Binding a mixed surface on ribosomal protein bS16

A binder at this site on bS16, a protein of the bacterial small ribosomal subunit, had to accommodate several kinds of chemistry at once. Basic side chains lay alongside acidic ones, with hydroxyl groups, aromatic rings and aliphatic patches spread over helix, strand and loop. Covering such a surface meant displacing water, at a cost wherever a polar group was left without a partner.

Target sequence: MVVLRMKRMGRIRRPFYRISAMDKRSPRDGRVIEALGWFDPITTDPEKTINLKAGRIHYWLSVGAQPSETVAALFKKNGIDPKPGPHHAELVDSDKPVSMESAAE

Starting design, a helical minibinder of 91 residues: DSEEEKEYILKKFLNAGEIVYYFLKDGDTEEARNLTRDVVEKFAKYIDELIKKLEEKIKKKEEKGDPKAELYKKFLELAKEELEEYRKKNQ

The predicted pose of the binder on its target:
């Protein structure tokens, strides 16, 4: 069973979190399957606050990976439905724009 | 210190408080305290105003019966504890 968790990766007094897909059968220090992004909760630079690999997150949610309460809240605030399910499958490529129809001219 | 900067700092403070709460819900109490400490240290210049605004937000949520009031109360408790420790260390 795969879970999506947030782990501290920064130095002491410098909170920096990585969002990862992990194997739940391992302890909470278990093996990371895939890095899904990062989050800095206290930076005042908006460009350095958060980075989410939305397509990869949608993939894991599409196959039933369970986000922790913390990760679920972060996803919701950033426009990602935290509920696992097949509805995510059509969003796996969401990082790629589809707005090129008028620009593709 | 512009009003836009103060509003942005307040937003960061409140968002961090929500993360602290969800760490508590996940049972990550050590990380909840660590993040609270880091938030207090980062925003120490504005912390008295931020705490006052957090208290106002809690009161409004209690008046509406919003269950998030308990969330912010737990963050407030931790923030006051960490602020006390911060001030002892920096005397």
């Amino acid at each position: 069973m795969v879970v999506l968790r947030m782990k501290r990766m920064g130095r002491i007094r410098r909170p920096f979190y990585r969002i990862s897909a992990m194997d739940k059968r391992s302890p909470r220090d278990g093996r990371v399957i895939e890095a899904l992004g990062w989050f800095d909760p206290i930076t005042t630079d908006p460009e350095k606050t958060i980075n989410l690999k939305a397509g990869r997150i949608h993939y894991w949610l599409s196959v039933g990976a369970q986000p922790s309460e913390t990760v679920a809240a972060l996803f919701k605030k950033n426009g990602i439905d935290p509920k696992p399910g097949p509805h995510h499958a059509e969003l796996v490529d969401s990082d790629k724009p589809v707005s090129m129809e008028s620009a593709a001219e | 210190d512009s009003e836009e900067e103060k509003e942005y700092i307040l937003k960061k403070f409140l968002n961090a408080g929500e993360i602290v709460y969800y760490f508590l819900k996940d049972g990550d109490t050590e990380e909840a305290r660590n993040l609270t400490r880091d938030v207090v240290e980062k925003f120490a210049k504005y912390i008295d105003e931020l705490i006052k605004k957090l208290e106002e937000k809690i009161k409004k949520k209690e008046e509406k019966g919003d269950p998030k009031a308990e969330l912010y109360k737990k963050f407030l408790e931790l923030a006051k504890e960490e602020l006390e420790e911060y001030r002892k260390k920096n005397q």

All structures, and all judgments of whether binding rose, fell or held, came from computation rather than measurement. Each variant was made from, and compared with, the best design so far, here called the template.

1. The binder with Lys89 swapped to Phe was predicted to bind far less avidly than the starting design, which remained the template. In helix 3, Lys89 had sat near the like charge of target Arg13. Removing that repulsion might have seemed helpful, but the variant could not be placed reliably on the target, so no contacts were available to explain the loss.

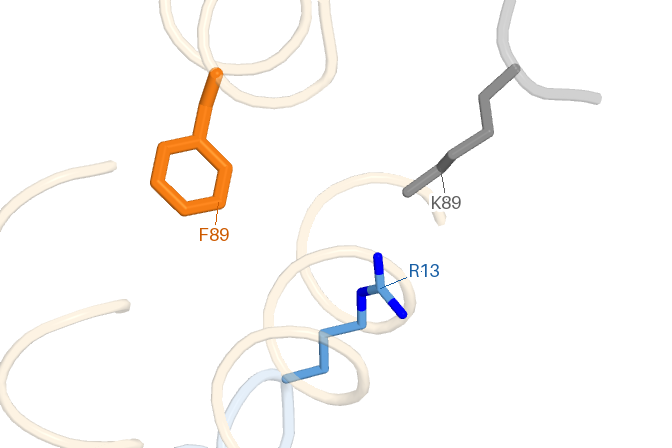
Lys89 to Phe, overlaid on the earlier design's pose near target Arg13, with the old side chain gray, the new one orange and the target's residues blue. Throughout, dashed lines are the polar contacts of just the one model drawn; the text goes by what most predictions agree on, which may be fewer bonds.

2. With Lys74 changed to Thr, the modelled interaction gained strength, and this variant became the template. Neither side chain at this helix 3 position made a persistent contact with the target, so the interface offered no direct explanation.

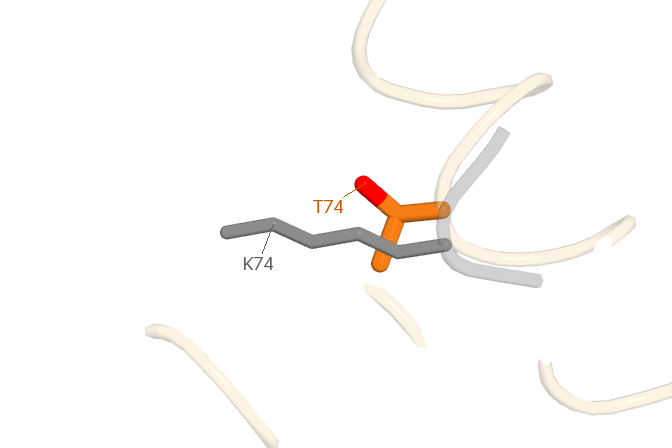
Lys74 to Thr, with no target residue near enough to be drawn.

3. According to the structural model, Glu31 to Lys greatly decreased binding, and the swap was dropped. From helix 2, Glu31 had lain against target Arg8 and Tyr17, forming a salt bridge with the first and a hydrogen bond with the second. Lysine made only a hydrogen bond to the backbone of target Met6, and binder Lys25, Leu35 and Asp38 also lost contacts. A positive charge was probably ill suited to a place beside arginine.

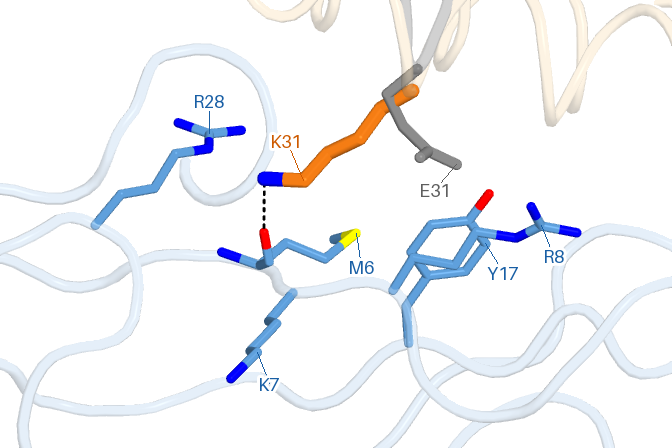
Glu31 to Lys, with target Met6, Lys7, Arg8, Tyr17 and Arg28.

4. Phe43 to Trp, applied in helix 2, yielded a binder predicted to match the template, which was retained. The larger ring rested against target Ile42, which phenylalanine had only grazed, but the added contact brought no evident benefit.

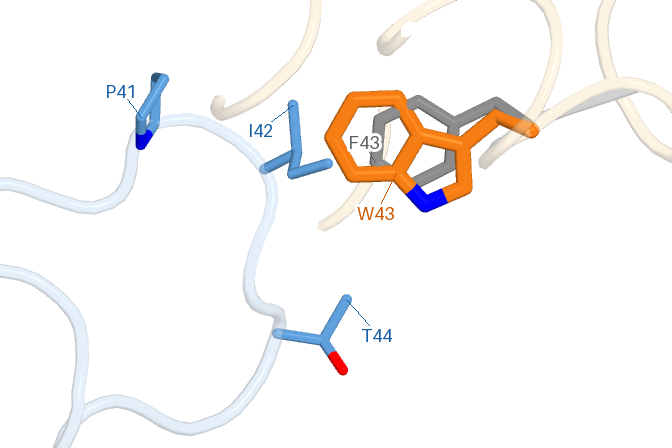
Phe43 to Trp, with target Pro41, Ile42 and Thr44.

5. The binder with both Leu14 to Ile and Asn15 to Glu was expected to bind about as avidly as the template, and neither swap was kept. Position 14 in helix 1 did not engage the target with either side chain. Asn15 had hydrogen-bonded to target Lys77, whereas glutamate simply lay against it, forming no salt bridge despite the opposite charges.

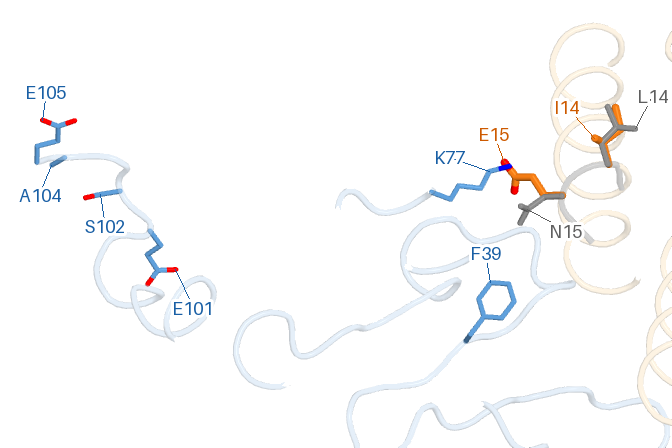
Leu14 to Ile and Asn15 to Glu, with target residues including Phe39 and Lys77.

6. After the swap of Phe23 to Met, the computed interaction grew stronger, giving a new template. In helix 1, the ring had touched target Met6, Tyr17 and Thr70. Methionine kept the packing with Tyr17 and the backbone hydrogen bond to Thr70. Since its contacts were fewer, the gain may have reflected an easier fit for a flexible nonpolar chain.

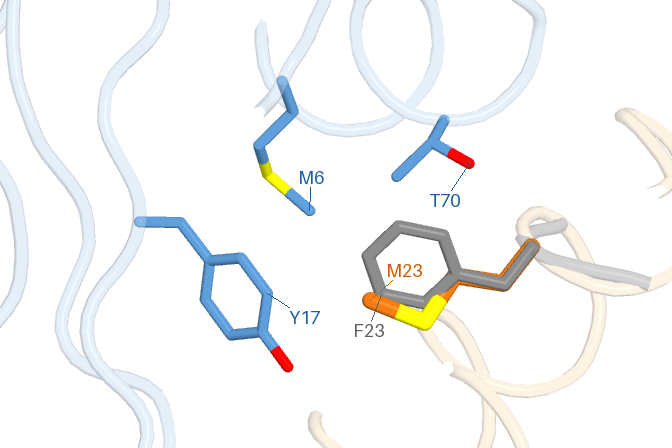
Phe23 to Met, with target Met6, Tyr17 and Thr70.

7. In the model, Glu31 to Asp decreased binding, so the template stood. Aspartate preserved the charge but was a methylene shorter, and it only brushed target Arg8 and Tyr17, losing the salt bridge and hydrogen bond. Negative charge was apparently insufficient without reach.

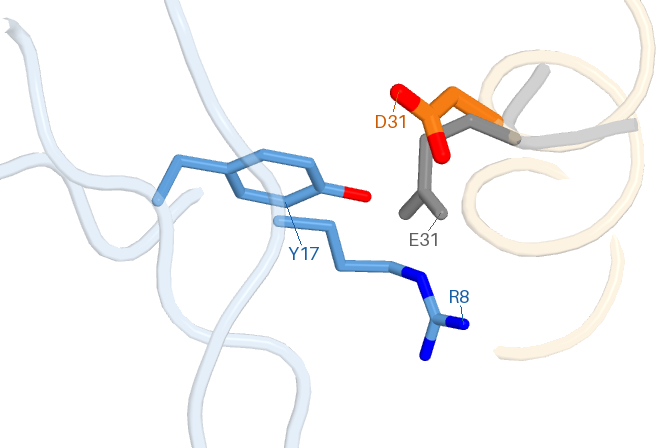
Glu31 to Asp, with target Arg8 and Tyr17.

8. Tyr22 to Lys, in helix 1, yielded a far looser binder by prediction and was discarded. Like tyrosine, lysine lay against target Glu69, Thr70 and Ala73 and kept the backbone hydrogen bond to Thr70. It even added a salt bridge to Glu69. Elsewhere, binder Val39 gained a contact while Lys12, Leu35 and Asp38 lost some. The ion pair probably could not replace a broad ring covering the target helix.

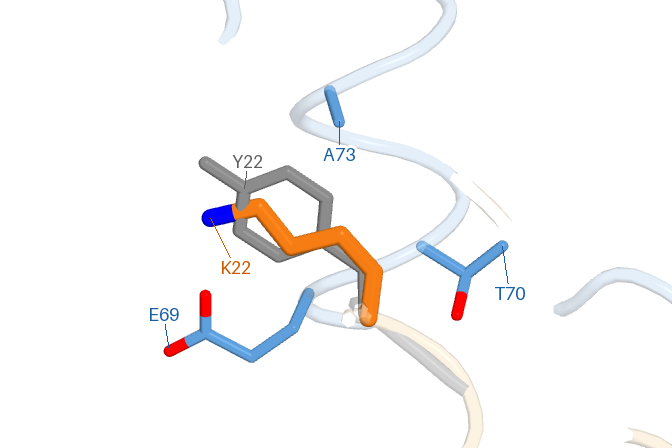
Tyr22 to Lys, with target Glu69, Thr70 and Ala73.

9. The binder with Tyr22 changed to Glu was predicted to bind less avidly than the template, so tyrosine stayed. Glutamate still met target Thr70 and Ala73 but brought a like charge near Glu69, which now formed a salt bridge with binder Lys25. Since both charges had fared poorly at position 22, loss of the ring was the likelier common cause.

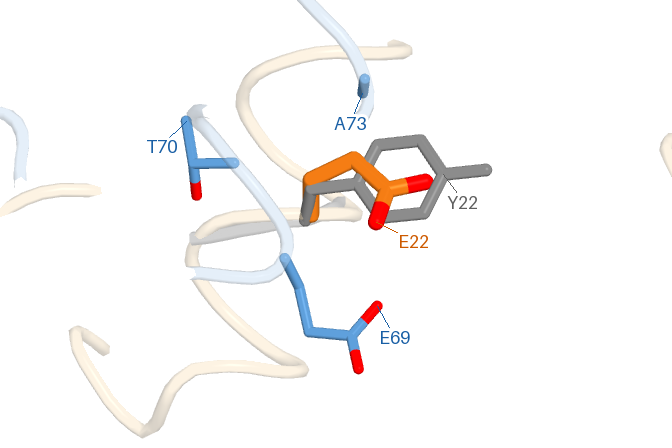
Tyr22 to Glu, with target Glu69, Thr70 and Ala73.

10. With Glu41 shortened to Asp, the modelled interaction kept roughly its strength, and the template was unchanged. Glu41 in helix 2 had lain against target Arg13 in a salt bridge, while aspartate made no lasting contact. That ion pair therefore seemed to contribute little.

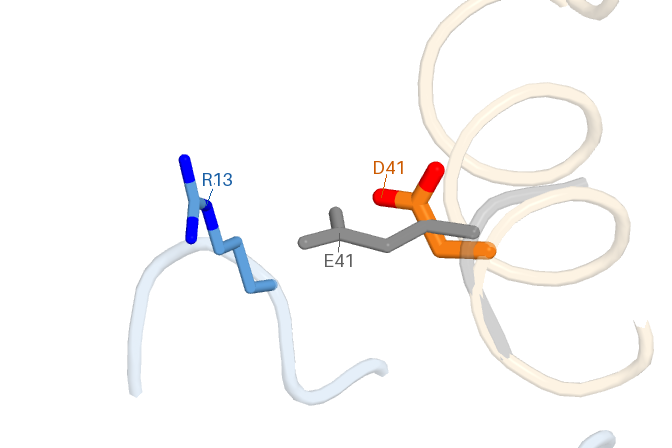
Glu41 to Asp, with target Arg13.

11. According to the model, Met23 to Asn together with Glu41 to Trp sharply decreased binding, and both were rejected. Asparagine scarcely reached target Tyr17 and Thr70 and lost the backbone hydrogen bond, while tryptophan gave up the bridge to target Arg13. Binder Asp26 also lost its hydrogen bond to target Ser68, although binder Phe43 gained contact with target Thr44. As the Arg13 bridge had appeared dispensable, the short polar residue at 23 was the stronger suspect, but tryptophan could not be cleared.

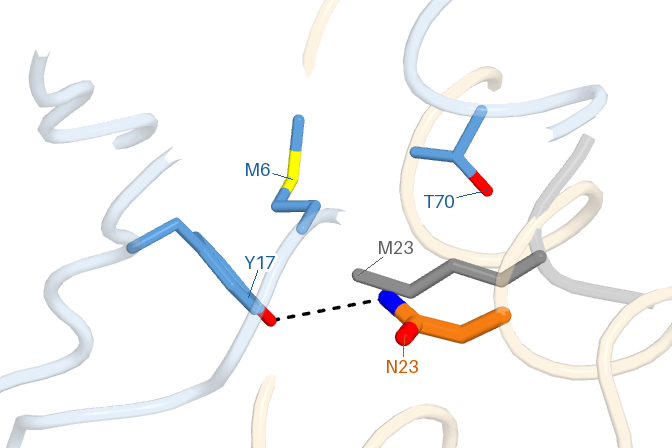
Met23 to Asn, with target Met6, Tyr17 and Thr70.

12. Ile19 to Tyr and Glu31 to Gln, applied together, yielded a predicted tighter binder, which became the template. In helix 1, Ile19 had touched target Phe39, Thr70 and Leu74; tyrosine spanned Phe39, Ala73, Leu74 and Lys77. Gln31 gave up glutamate's salt bridge and hydrogen bond, but its amide bonded to the backbone of target Met6 and Arg8, and it nestled against Lys7, Arg8 and Tyr17. Contacts of several other binder residues shifted too, with Met23 now resting on target Thr70. Broader packing and backbone recognition were both plausible causes, and neither swap could be credited alone.

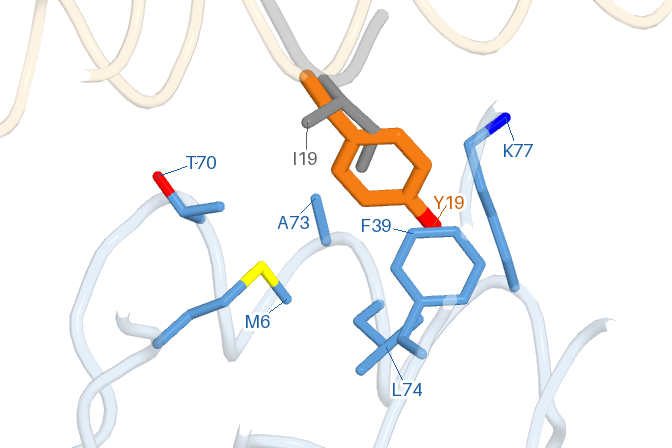
Ile19 to Tyr, with target Met6, Phe39, Thr70, Ala73, Leu74 and Lys77.

13. The binder with Glu7 to Lys and Tyr8 to Leu, both in helix 1, was expected to bind about as avidly as the template, which stayed in place. Position 7 remained clear of the target despite the charge reversal. Leucine took over tyrosine's contact with target Thr44, and binder Val39 settled against target Ile42.

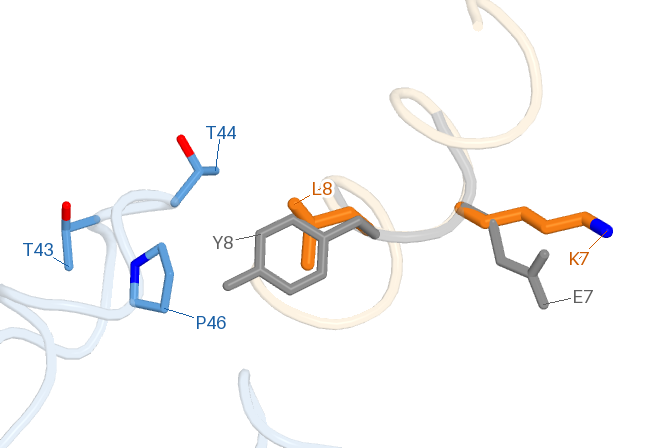
Glu7 to Lys and Tyr8 to Leu, with target Thr43, Thr44 and Pro46.

14. With Tyr8 to Leu alone, the computed interaction held its strength, and the swap was not adopted. The same contacts with target Thr44 and Ile42 appeared. Position 8 thus seemed not to need a ring, and Lys7 had apparently masked nothing in the preceding variant.

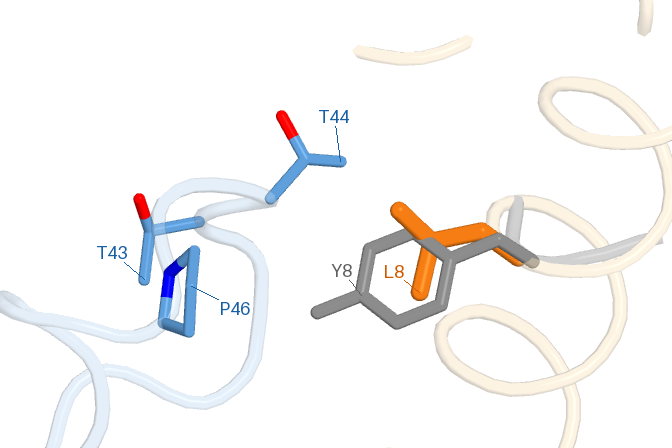
Tyr8 to Leu, with target Thr43, Thr44 and Pro46.

15. In the structural model, Tyr22 to Phe left binding essentially unaffected, and the template kept tyrosine. Phenylalanine preserved the packing with target Glu69, Thr70 and Ala73 and the backbone hydrogen bond. Set beside the charged swaps here, this suggested that the ring mattered and the hydroxyl did not.

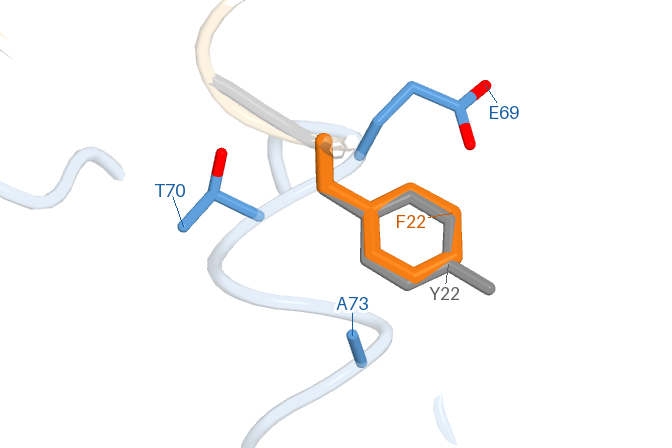
Tyr22 to Phe, with target Glu69, Thr70 and Ala73.

16. Tyr22 to Phe combined with Val39 to Ala yielded a binder predicted to equal the template, and neither was carried forward. The ring held its contacts, and alanine in helix 2, like valine, only skimmed target Ile42. Binder Lys42 gained contact with target Thr43, while binder Tyr19 lost touch with target Lys77. Valine's extra bulk seemed to add little.

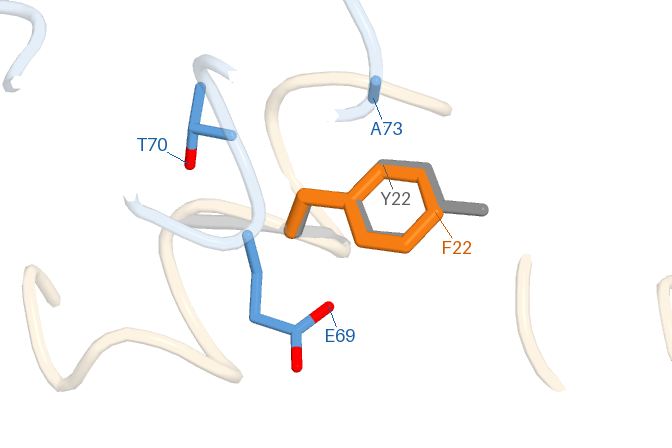
Tyr22 to Phe in the double variant, with target Glu69, Thr70 and Ala73.

17. The binder with Tyr19 swapped to Gln was predicted to bind far less avidly than the template and was set aside. Glutamine kept contact with target Phe39 but lost Ala73, Leu74 and Lys77, and binder Gln31 slipped from target Lys7. A smaller, polar side chain probably covered this largely nonpolar patch poorly.

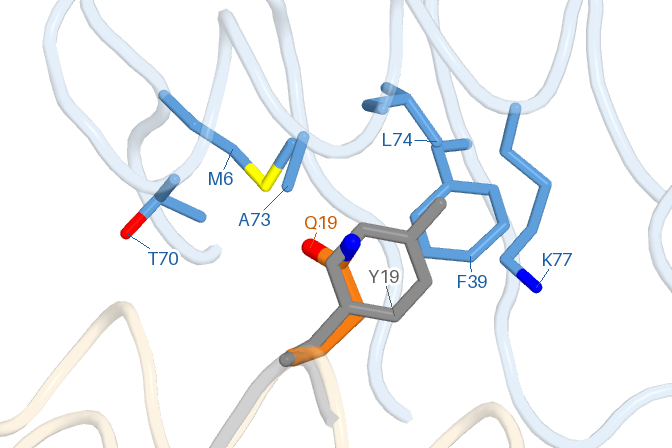
Tyr19 to Gln, with target Met6, Phe39, Thr70, Ala73, Leu74 and Lys77.

18. With Lys12 changed to Arg in helix 1, the modelled interaction stayed about as strong, so lysine remained. It had hydrogen-bonded to the backbone of target Thr43, and arginine extended this to the backbones of Asp40 and Pro41. The extra bonds may merely have replaced bonds to water.

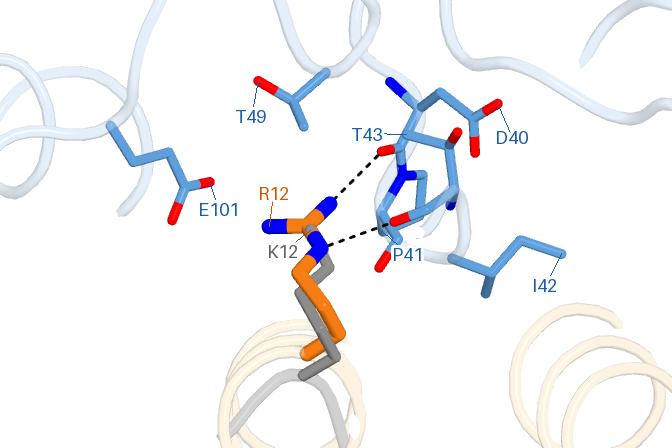
Lys12 to Arg, with target residues including Asp40, Pro41 and Thr43.

19. According to the model, Tyr19 to Val decreased binding, and the template was kept. Of tyrosine's partners, valine reached only target Phe39. Binder Met23 and Gln31 also lost packing, although binder Lys12 gained a hydrogen bond to target Thr49. Valine's loss was milder than glutamine's, suggesting that nonpolar character helped but could not substitute for size.

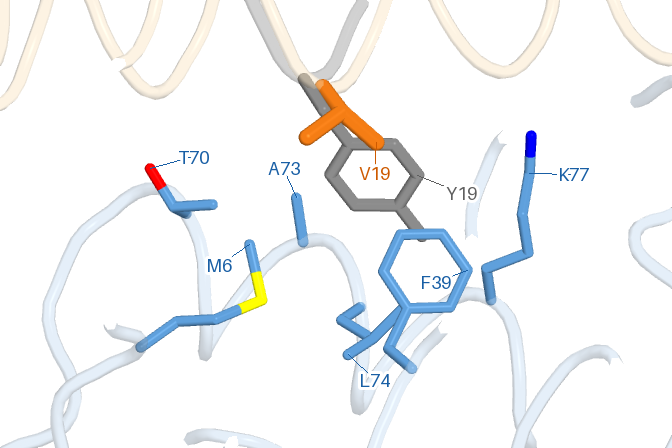
Tyr19 to Val, with target Met6, Phe39, Thr70, Ala73, Leu74 and Lys77.

The best design overall was variant 12, carrying Ile19 to Tyr, Phe23 to Met, Glu31 to Gln and Lys74 to Thr. It had a confidently modelled interface and was predicted to bind far better than the starting design.

Final sequence: DSEEEKEYILKKFLNAGEYVYYMLKDGDTEQARNLTRDVVEKFAKYIDELIKKLEEKIKKKEEKGDPKAELYKTFLELAKEELEEYRKKNQ

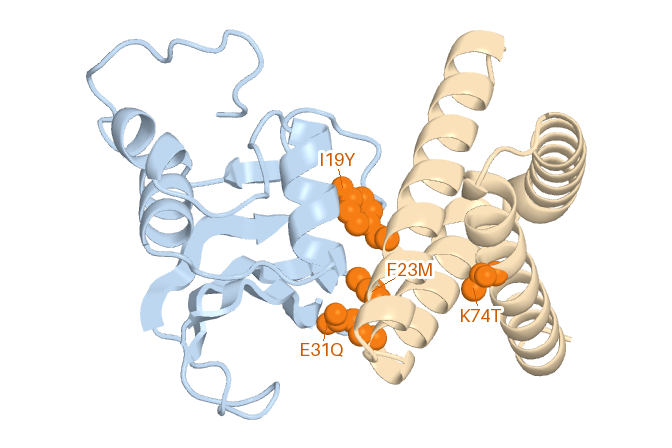
The final complex, with the target pale blue, the binder pale orange and the side chains that differ from the start as orange spheres.

The predictions favored an interface carried by binder positions 19, 22, 23 and 31. Position 19 called for a large ring reaching from target Phe39 to Ala73 and Leu74, and position 22 for tyrosine or phenylalanine over target Glu69, Thr70 and Ala73. Position 23 preferred flexible, nonpolar methionine beside target Tyr17. Position 31 suited a long side chain able to hydrogen-bond near target Arg8, either glutamate or, alongside Tyr19, glutamine. Binder Asp26, bonded to target Ser68 and Thr70, and the salt bridges from binder Glu18, Asp28 and Asp38 completed the modelled site, though they were never varied.

Away from the contacts, threonine was favored at 74 and phenylalanine strongly disfavored at 89, for unexplained reasons. At the interface, the predictions argued against small or polar replacements for the ring at 19, either charge at 22, a shortened or positive side chain at 31 and, less certainly, asparagine at 23.